Target, phage gp6-like head-tail connector protein: MWPTLSDCKAQCNIDDDNSFDDGVLVTYLFAAKNHIAVTLNRKIVDKTSDIINENDLALDTGAGDSLRLALLLIVGHWYLNRESTSTLTVKEVPMSFNALLQPYRVY

Starting antibody Fv, with heavy (HC) and light (LC) chains each numbered sequentially: VH: QVQLVESGPALVKPTQTLTLTCSFSGFSLSIDDMSVSWIRQPPGKALEWLALILDDDDKVYSSSLKTRLTISKDTSKSQVVLTMTNMDPVDTATYYCARELFGNNGFEPGLDLWGRGTLVTVSS VL: QPVLTQPPSASGTPGQRVTISCSGSSSNIGSNTVSWYQQVPGTAPKLLIYGNSKRPSGVPDRFSGSKSATSASLAISGLQSEDEADYYCAAQDRSLGEFEVFGGGTKLTVL

All structures and binding effects here are computed, not measured, and may be mistaken.

## Variant 1

If you tried HC D56N and HC N104D, what outcome for binding would you anticipate?

Prediction: An improvement. HC residue 56 still only grazes target Pro3 and Thr4, and HC residue 104 keeps its backbone hydrogen bond to target Asn34. A negative charge effectively moves from CDR-H2 to CDR-H3, but the contacts do not explain the gain. This variant becomes the incumbent, the design to beat.

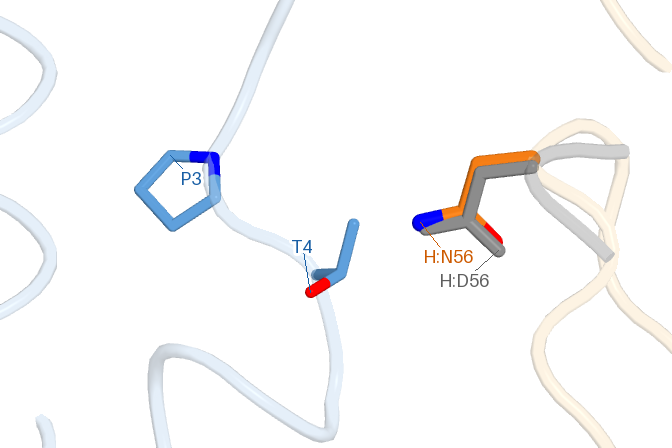
HC D56N beside target Pro3 and Thr4, with the old side chain gray, the new one orange and target residues blue. These views use one predicted model apiece and draw its polar contacts as dashes; some don't hold up in repeat predictions, and the text doesn't count them.

## Variant 2

Would HC D58V with HC D104N hurt the binder's grip?

Prediction: Yes, it would weaken binding greatly. HC Asp58 rests against target Thr4 and Leu5 and hydrogen-bonds to the Leu5 backbone. Valine's nonpolar side chain keeps only the Leu5 packing. Reverting HC residue 104 also loses the bond to target Asn34. New bonds from HC Asn56 to the backbone of target Trp2 and Pro3 apparently cannot compensate.

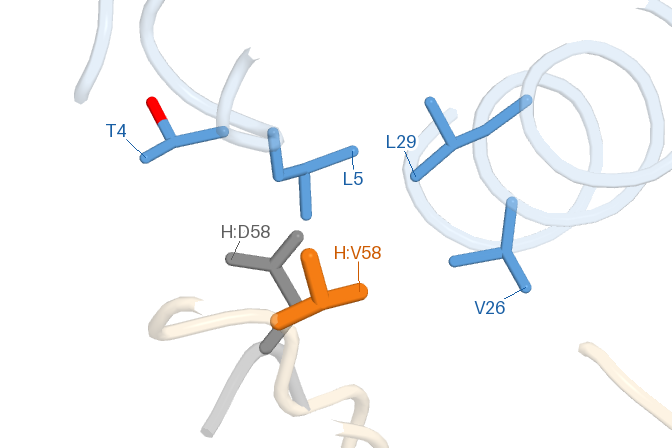
HC D58V with target Thr4, Leu5, Val26 and Leu29.

## Variant 3

What do HC F107I and LC S31V do to affinity?

Prediction: They leave it about the same. HC Phe107 in CDR-H3 touches target Tyr28, Ala31, Trp78, Val90 and Lys91, whereas the smaller isoleucine reaches only Ala31 and Thr85. LC residue 31, previously without steady contact, now packs against target Ser84 and bonds to Thr85 through its backbone. Gains and losses may cancel, and the incumbent stays.

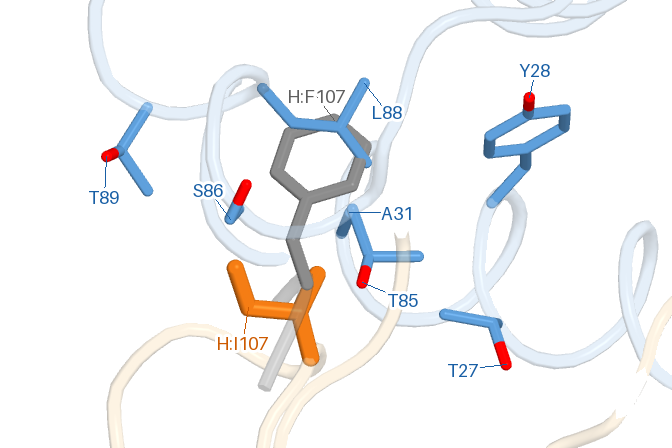
HC F107I near target Tyr28, Ala31 and Thr85.

## Variant 4

Could HC V60A and HC D104G cost the binder some grip?

Prediction: Yes, the grip loosens. HC Val60 in CDR-H2 spans target Asp22 and Val26, but the shorter alanine reaches only Asp22. HC Gly104 preserves the backbone bond to target Asn34, which needs no side chain. Reduced packing or a more flexible CDR-H3 could be responsible.

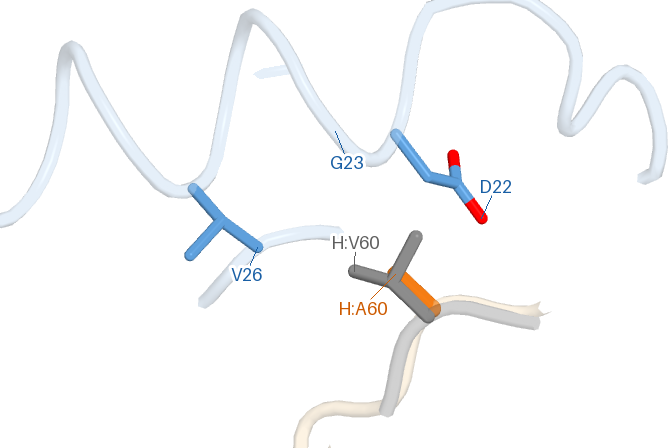
HC V60A with target Asp22, Gly23 and Val26.

## Variant 5

Should I expect HC G106L, LC R94N and LC G97V to boost binding?

Prediction: No, expect a steep decline, with no reliable bound structure. In the incumbent, LC Arg94 lies against target Val24 and Arg82 and hydrogen-bonds to Tyr28 and the Arg82 backbone, a long reach for asparagine. HC Gly106 skims the target helix from Thr27 to Asn34, and LC Gly97 skims target Phe20. Adding side chains there may crowd the interface or strain the loops.

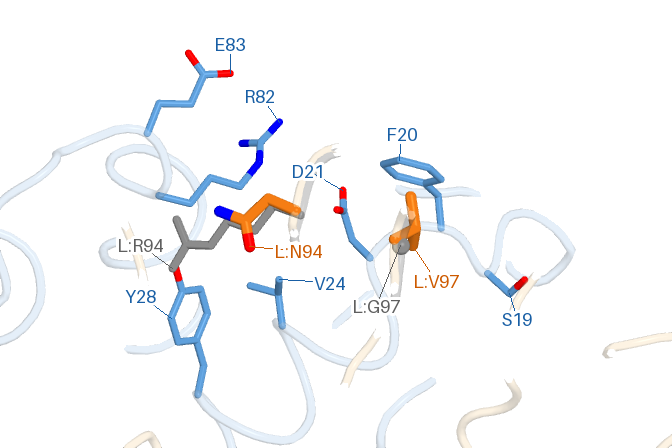
LC R94N and G97V, overlaid on the incumbent's pose, near target Phe20, Val24, Tyr28 and Arg82.

## Variant 6

Is binding enhanced by HC I31D with LC G97L?

Prediction: No, it is greatly diminished. HC residue 31 has no steady contact before or after. LC Leu97 now packs against target Phe20, but HC Asp33 loses its salt bridge to target Lys33, and HC Phe107 loses target Val90. Both variants replacing LC Gly97 fare badly, hinting that CDR-L3 needs glycine's flexibility, though neither isolates it.

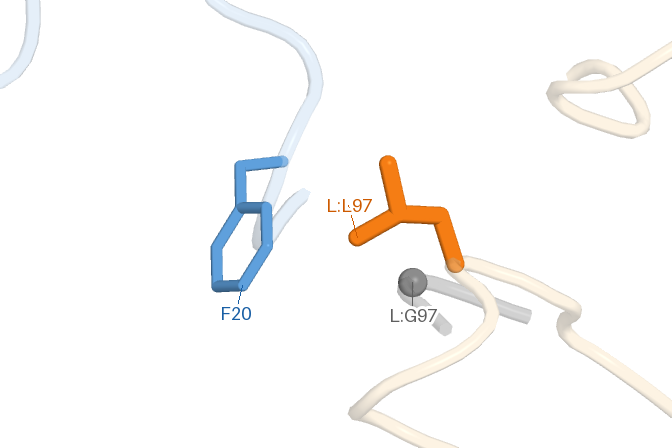
LC G97L beside target Phe20.

## Variant 7

What would you anticipate from HC S35D and HC F107A?

Prediction: An improvement. HC residue 35 only brushes target Phe30, as serine or aspartate. HC Ala107 gives up the ring's broad packing, including target Tyr28 and Trp78, and merely grazes Thr27 and Ala31. The salt bridge to target Lys33 also disappears. The contacts do not account for the gain, but the ring seems dispensable. Both mutations join the incumbent.

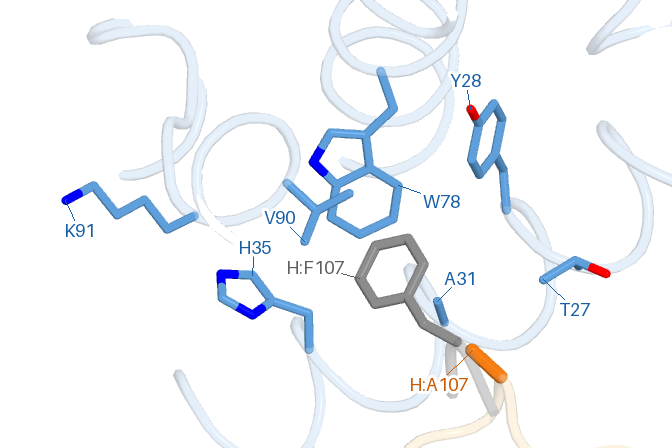
HC F107A with target Tyr28, Ala31, Trp78, Val90 and Lys91.

## Variant 8

Would HC L54W, HC N105P and LC R94L hurt the grip?

Prediction: Yes, severely, and no dependable pose emerges. HC Leu54 sits against target Val26 and Phe30, where tryptophan may be too large. HC Asn105 bonds to target Asn34 through its backbone, which proline would constrain and deprive of its NH. Leucine at LC 94 cannot make arginine's bond to the target Arg82 backbone. Any of these could contribute.

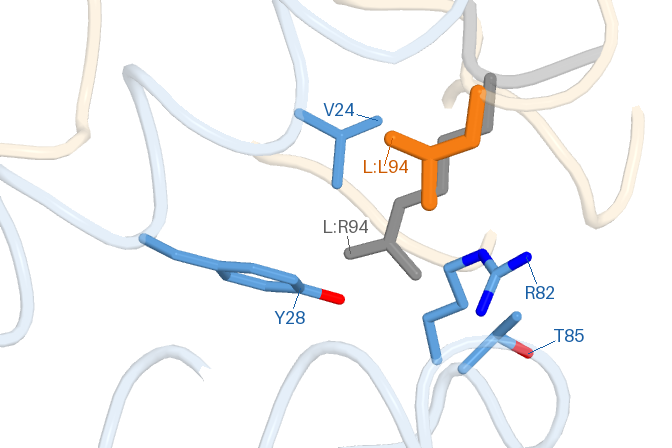
LC R94L, overlaid on the incumbent's pose, with target Val24, Tyr28, Arg82 and Thr85.

## Variant 9

What do HC L52N and HC D104Y do to affinity?

Prediction: They reduce it sharply, leaving no trustworthy pose. In the incumbent, HC Leu52 lightly touches target Val26, and HC Asp104 lightly touches target Asn34. Little direct contact is at stake, so a polar group beside a hydrophobic patch, or tyrosine's bulk in CDR-H3, may be the trouble.

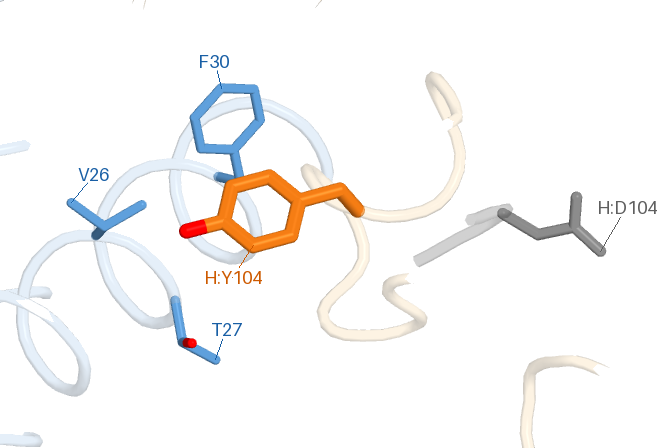
HC D104Y, overlaid on the incumbent's pose, with target Val26, Thr27 and Phe30.

## Variant 10

Could HC N105S, HC A107F and LC R94E cost some grip?

Prediction: No, the grip stays much as before, so the incumbent remains. HC Phe107 regains target Tyr28, Ala31, Trp78 and Lys91, while HC Ser105 loses the backbone bond to target Asn34. LC Glu94 keeps target Val24 but drops the bond to Arg82. Tolerance of this charge reversal suggests that arginine is not essential, although the restored ring could mask a cost.

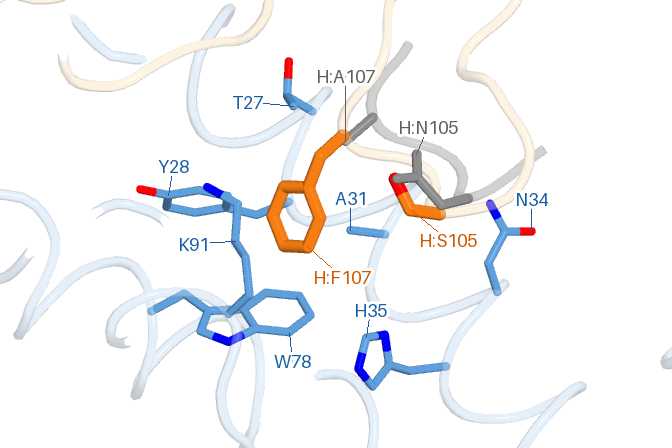
HC A107F and N105S near target Tyr28, Ala31, Asn34, Trp78 and Lys91.

## Variant 11

Should I expect HC D35V and HC V60W to boost binding?

Prediction: No, expect a large decline, without a credible pose. The incumbent's HC Asp35 only grazes target Phe30, while HC Val60 fits against target Asp22. Tryptophan may overfill that spot. Alanine there also accompanies a decline, so a medium side chain may suit best, though neither mutation is tested alone.

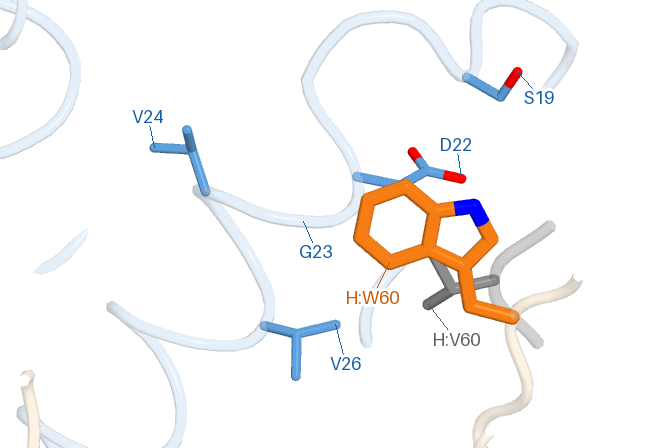
HC V60W near target Asp22, Gly23 and Val26.

## Variant 12

Is binding enhanced by HC N105W with LC F99T?

Prediction: No, it is much diminished, and the pose is unresolved. LC Phe99 lies over target Gly23, whose lack of a side chain lets a ring approach the helix closely. Threonine probably cannot cover that surface. Tryptophan at HC 105 may also crowd target Asn34, to which the incumbent's backbone bonds.

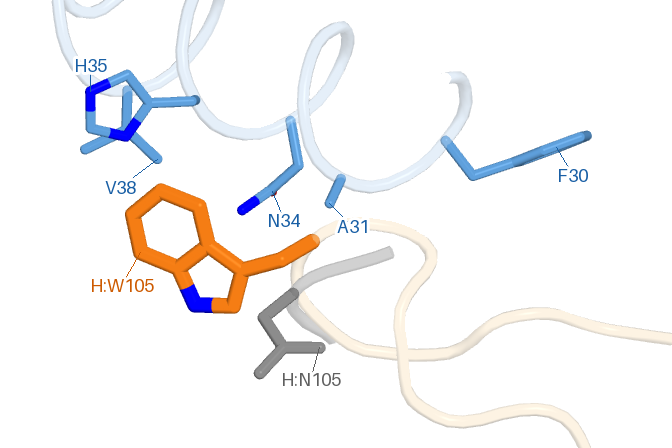
HC N105W, overlaid on the incumbent's pose, near target Phe30, Ala31 and Asn34.

## Variant 13

What outcome would you anticipate from HC D58P and HC F102Y?

Prediction: A large decline, with no convincing pose. Proline, like valine earlier, cannot supply HC Asp58's side-chain bond to the target Leu5 backbone, and it may distort CDR-H2. HC Phe102 packs against target Val26 and Phe30, a nonpolar setting that may not satisfy tyrosine's hydroxyl.

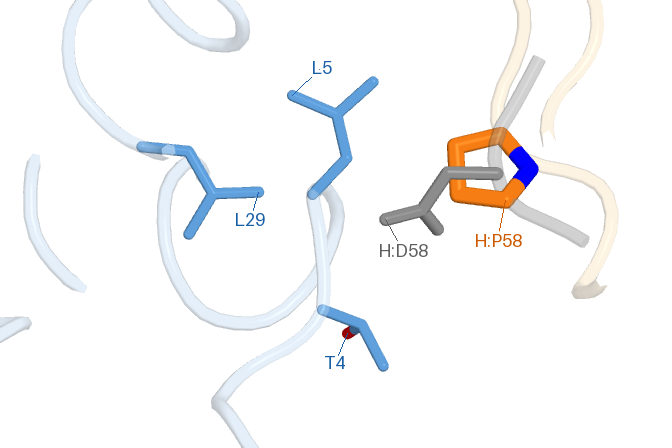
HC D58P with target Thr4, Leu5 and Leu29.

## Variant 14

Would HC N105S, LC L96K and LC E100R hurt the grip?

Prediction: No, they would improve it. HC Ser105 trades the backbone bond to target Asn34 for light contact with Phe30, Ala31, Asn34 and Thr89. LC residue 96 still only brushes target Phe20, and LC residue 100 has no steady contact either way. Elsewhere, LC Ser31 gains a backbone bond to target Ser84. Added positive charge may complement the acidic target surface around Asp21 and Asp22, but no single mutation can be credited. All three are kept.

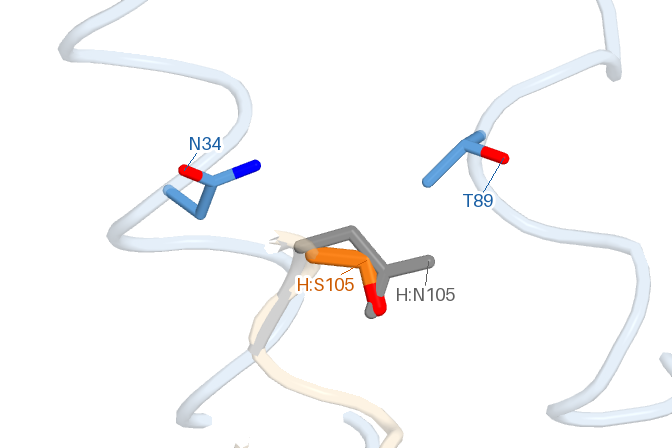
HC N105S with target Asn34 and Thr89.

## The best design

Variant 14 is predicted to bind far better than the start. It carries HC S35D, D56N, N104D, N105S and F107A, plus LC L96K and E100R.

Final sequence: VH: QVQLVESGPALVKPTQTLTLTCSFSGFSLSIDDMDVSWIRQPPGKALEWLALILDNDDKVYSSSLKTRLTISKDTSKSQVVLTMTNMDPVDTATYYCARELFGDSGAEPGLDLWGRGTLVTVSS VL: QPVLTQPPSASGTPGQRVTISCSGSSSNIGSNTVSWYQQVPGTAPKLLIYGNSKRPSGVPDRFSGSKSATSASLAISGLQSEDEADYYCAAQDRSKGEFRVFGGGTKLTVL

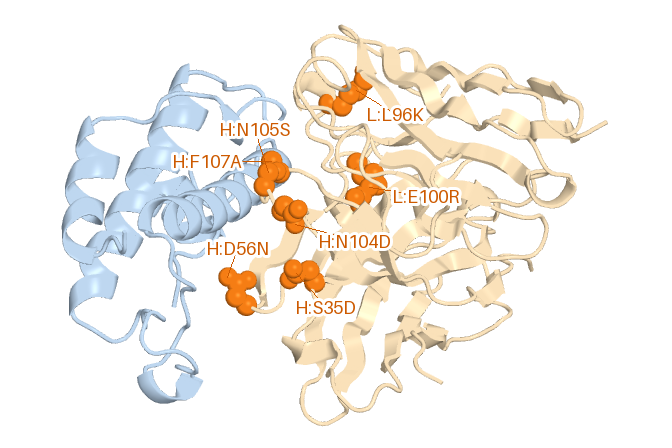
The final complex, with the target pale blue, the binder pale orange and side chains that differ from the start as orange spheres.

## What this target wants

The predictions favor hydrophobic cover for the target's helix: HC Leu54 and Phe102 on Val26 and Phe30, a medium-sized HC Val60 against Asp22, and LC Phe99 over Gly23.

Polar contacts surround this core. HC Asp58 bonds to the target Leu5 backbone, HC Lys66 to target Ser19, and LC Gln92 to target Gly23 and Thr27. The HC Asp104 backbone meets target Asn34, and LC residues 31 to 33 hold the target's Ser84 to Ser86 stretch. LC Arg94 forms a salt bridge with target Asp21, though it appears replaceable.

The predictions also lean toward small residues at HC 105 and 107 and positive charge in CDR-L3. They discourage removing HC Asp58, replacing the glycines at HC 106 and LC 97, and introducing proline or bulky aromatics at the tight spots tested. Because mutations come in groups, each of these preferences is an inference.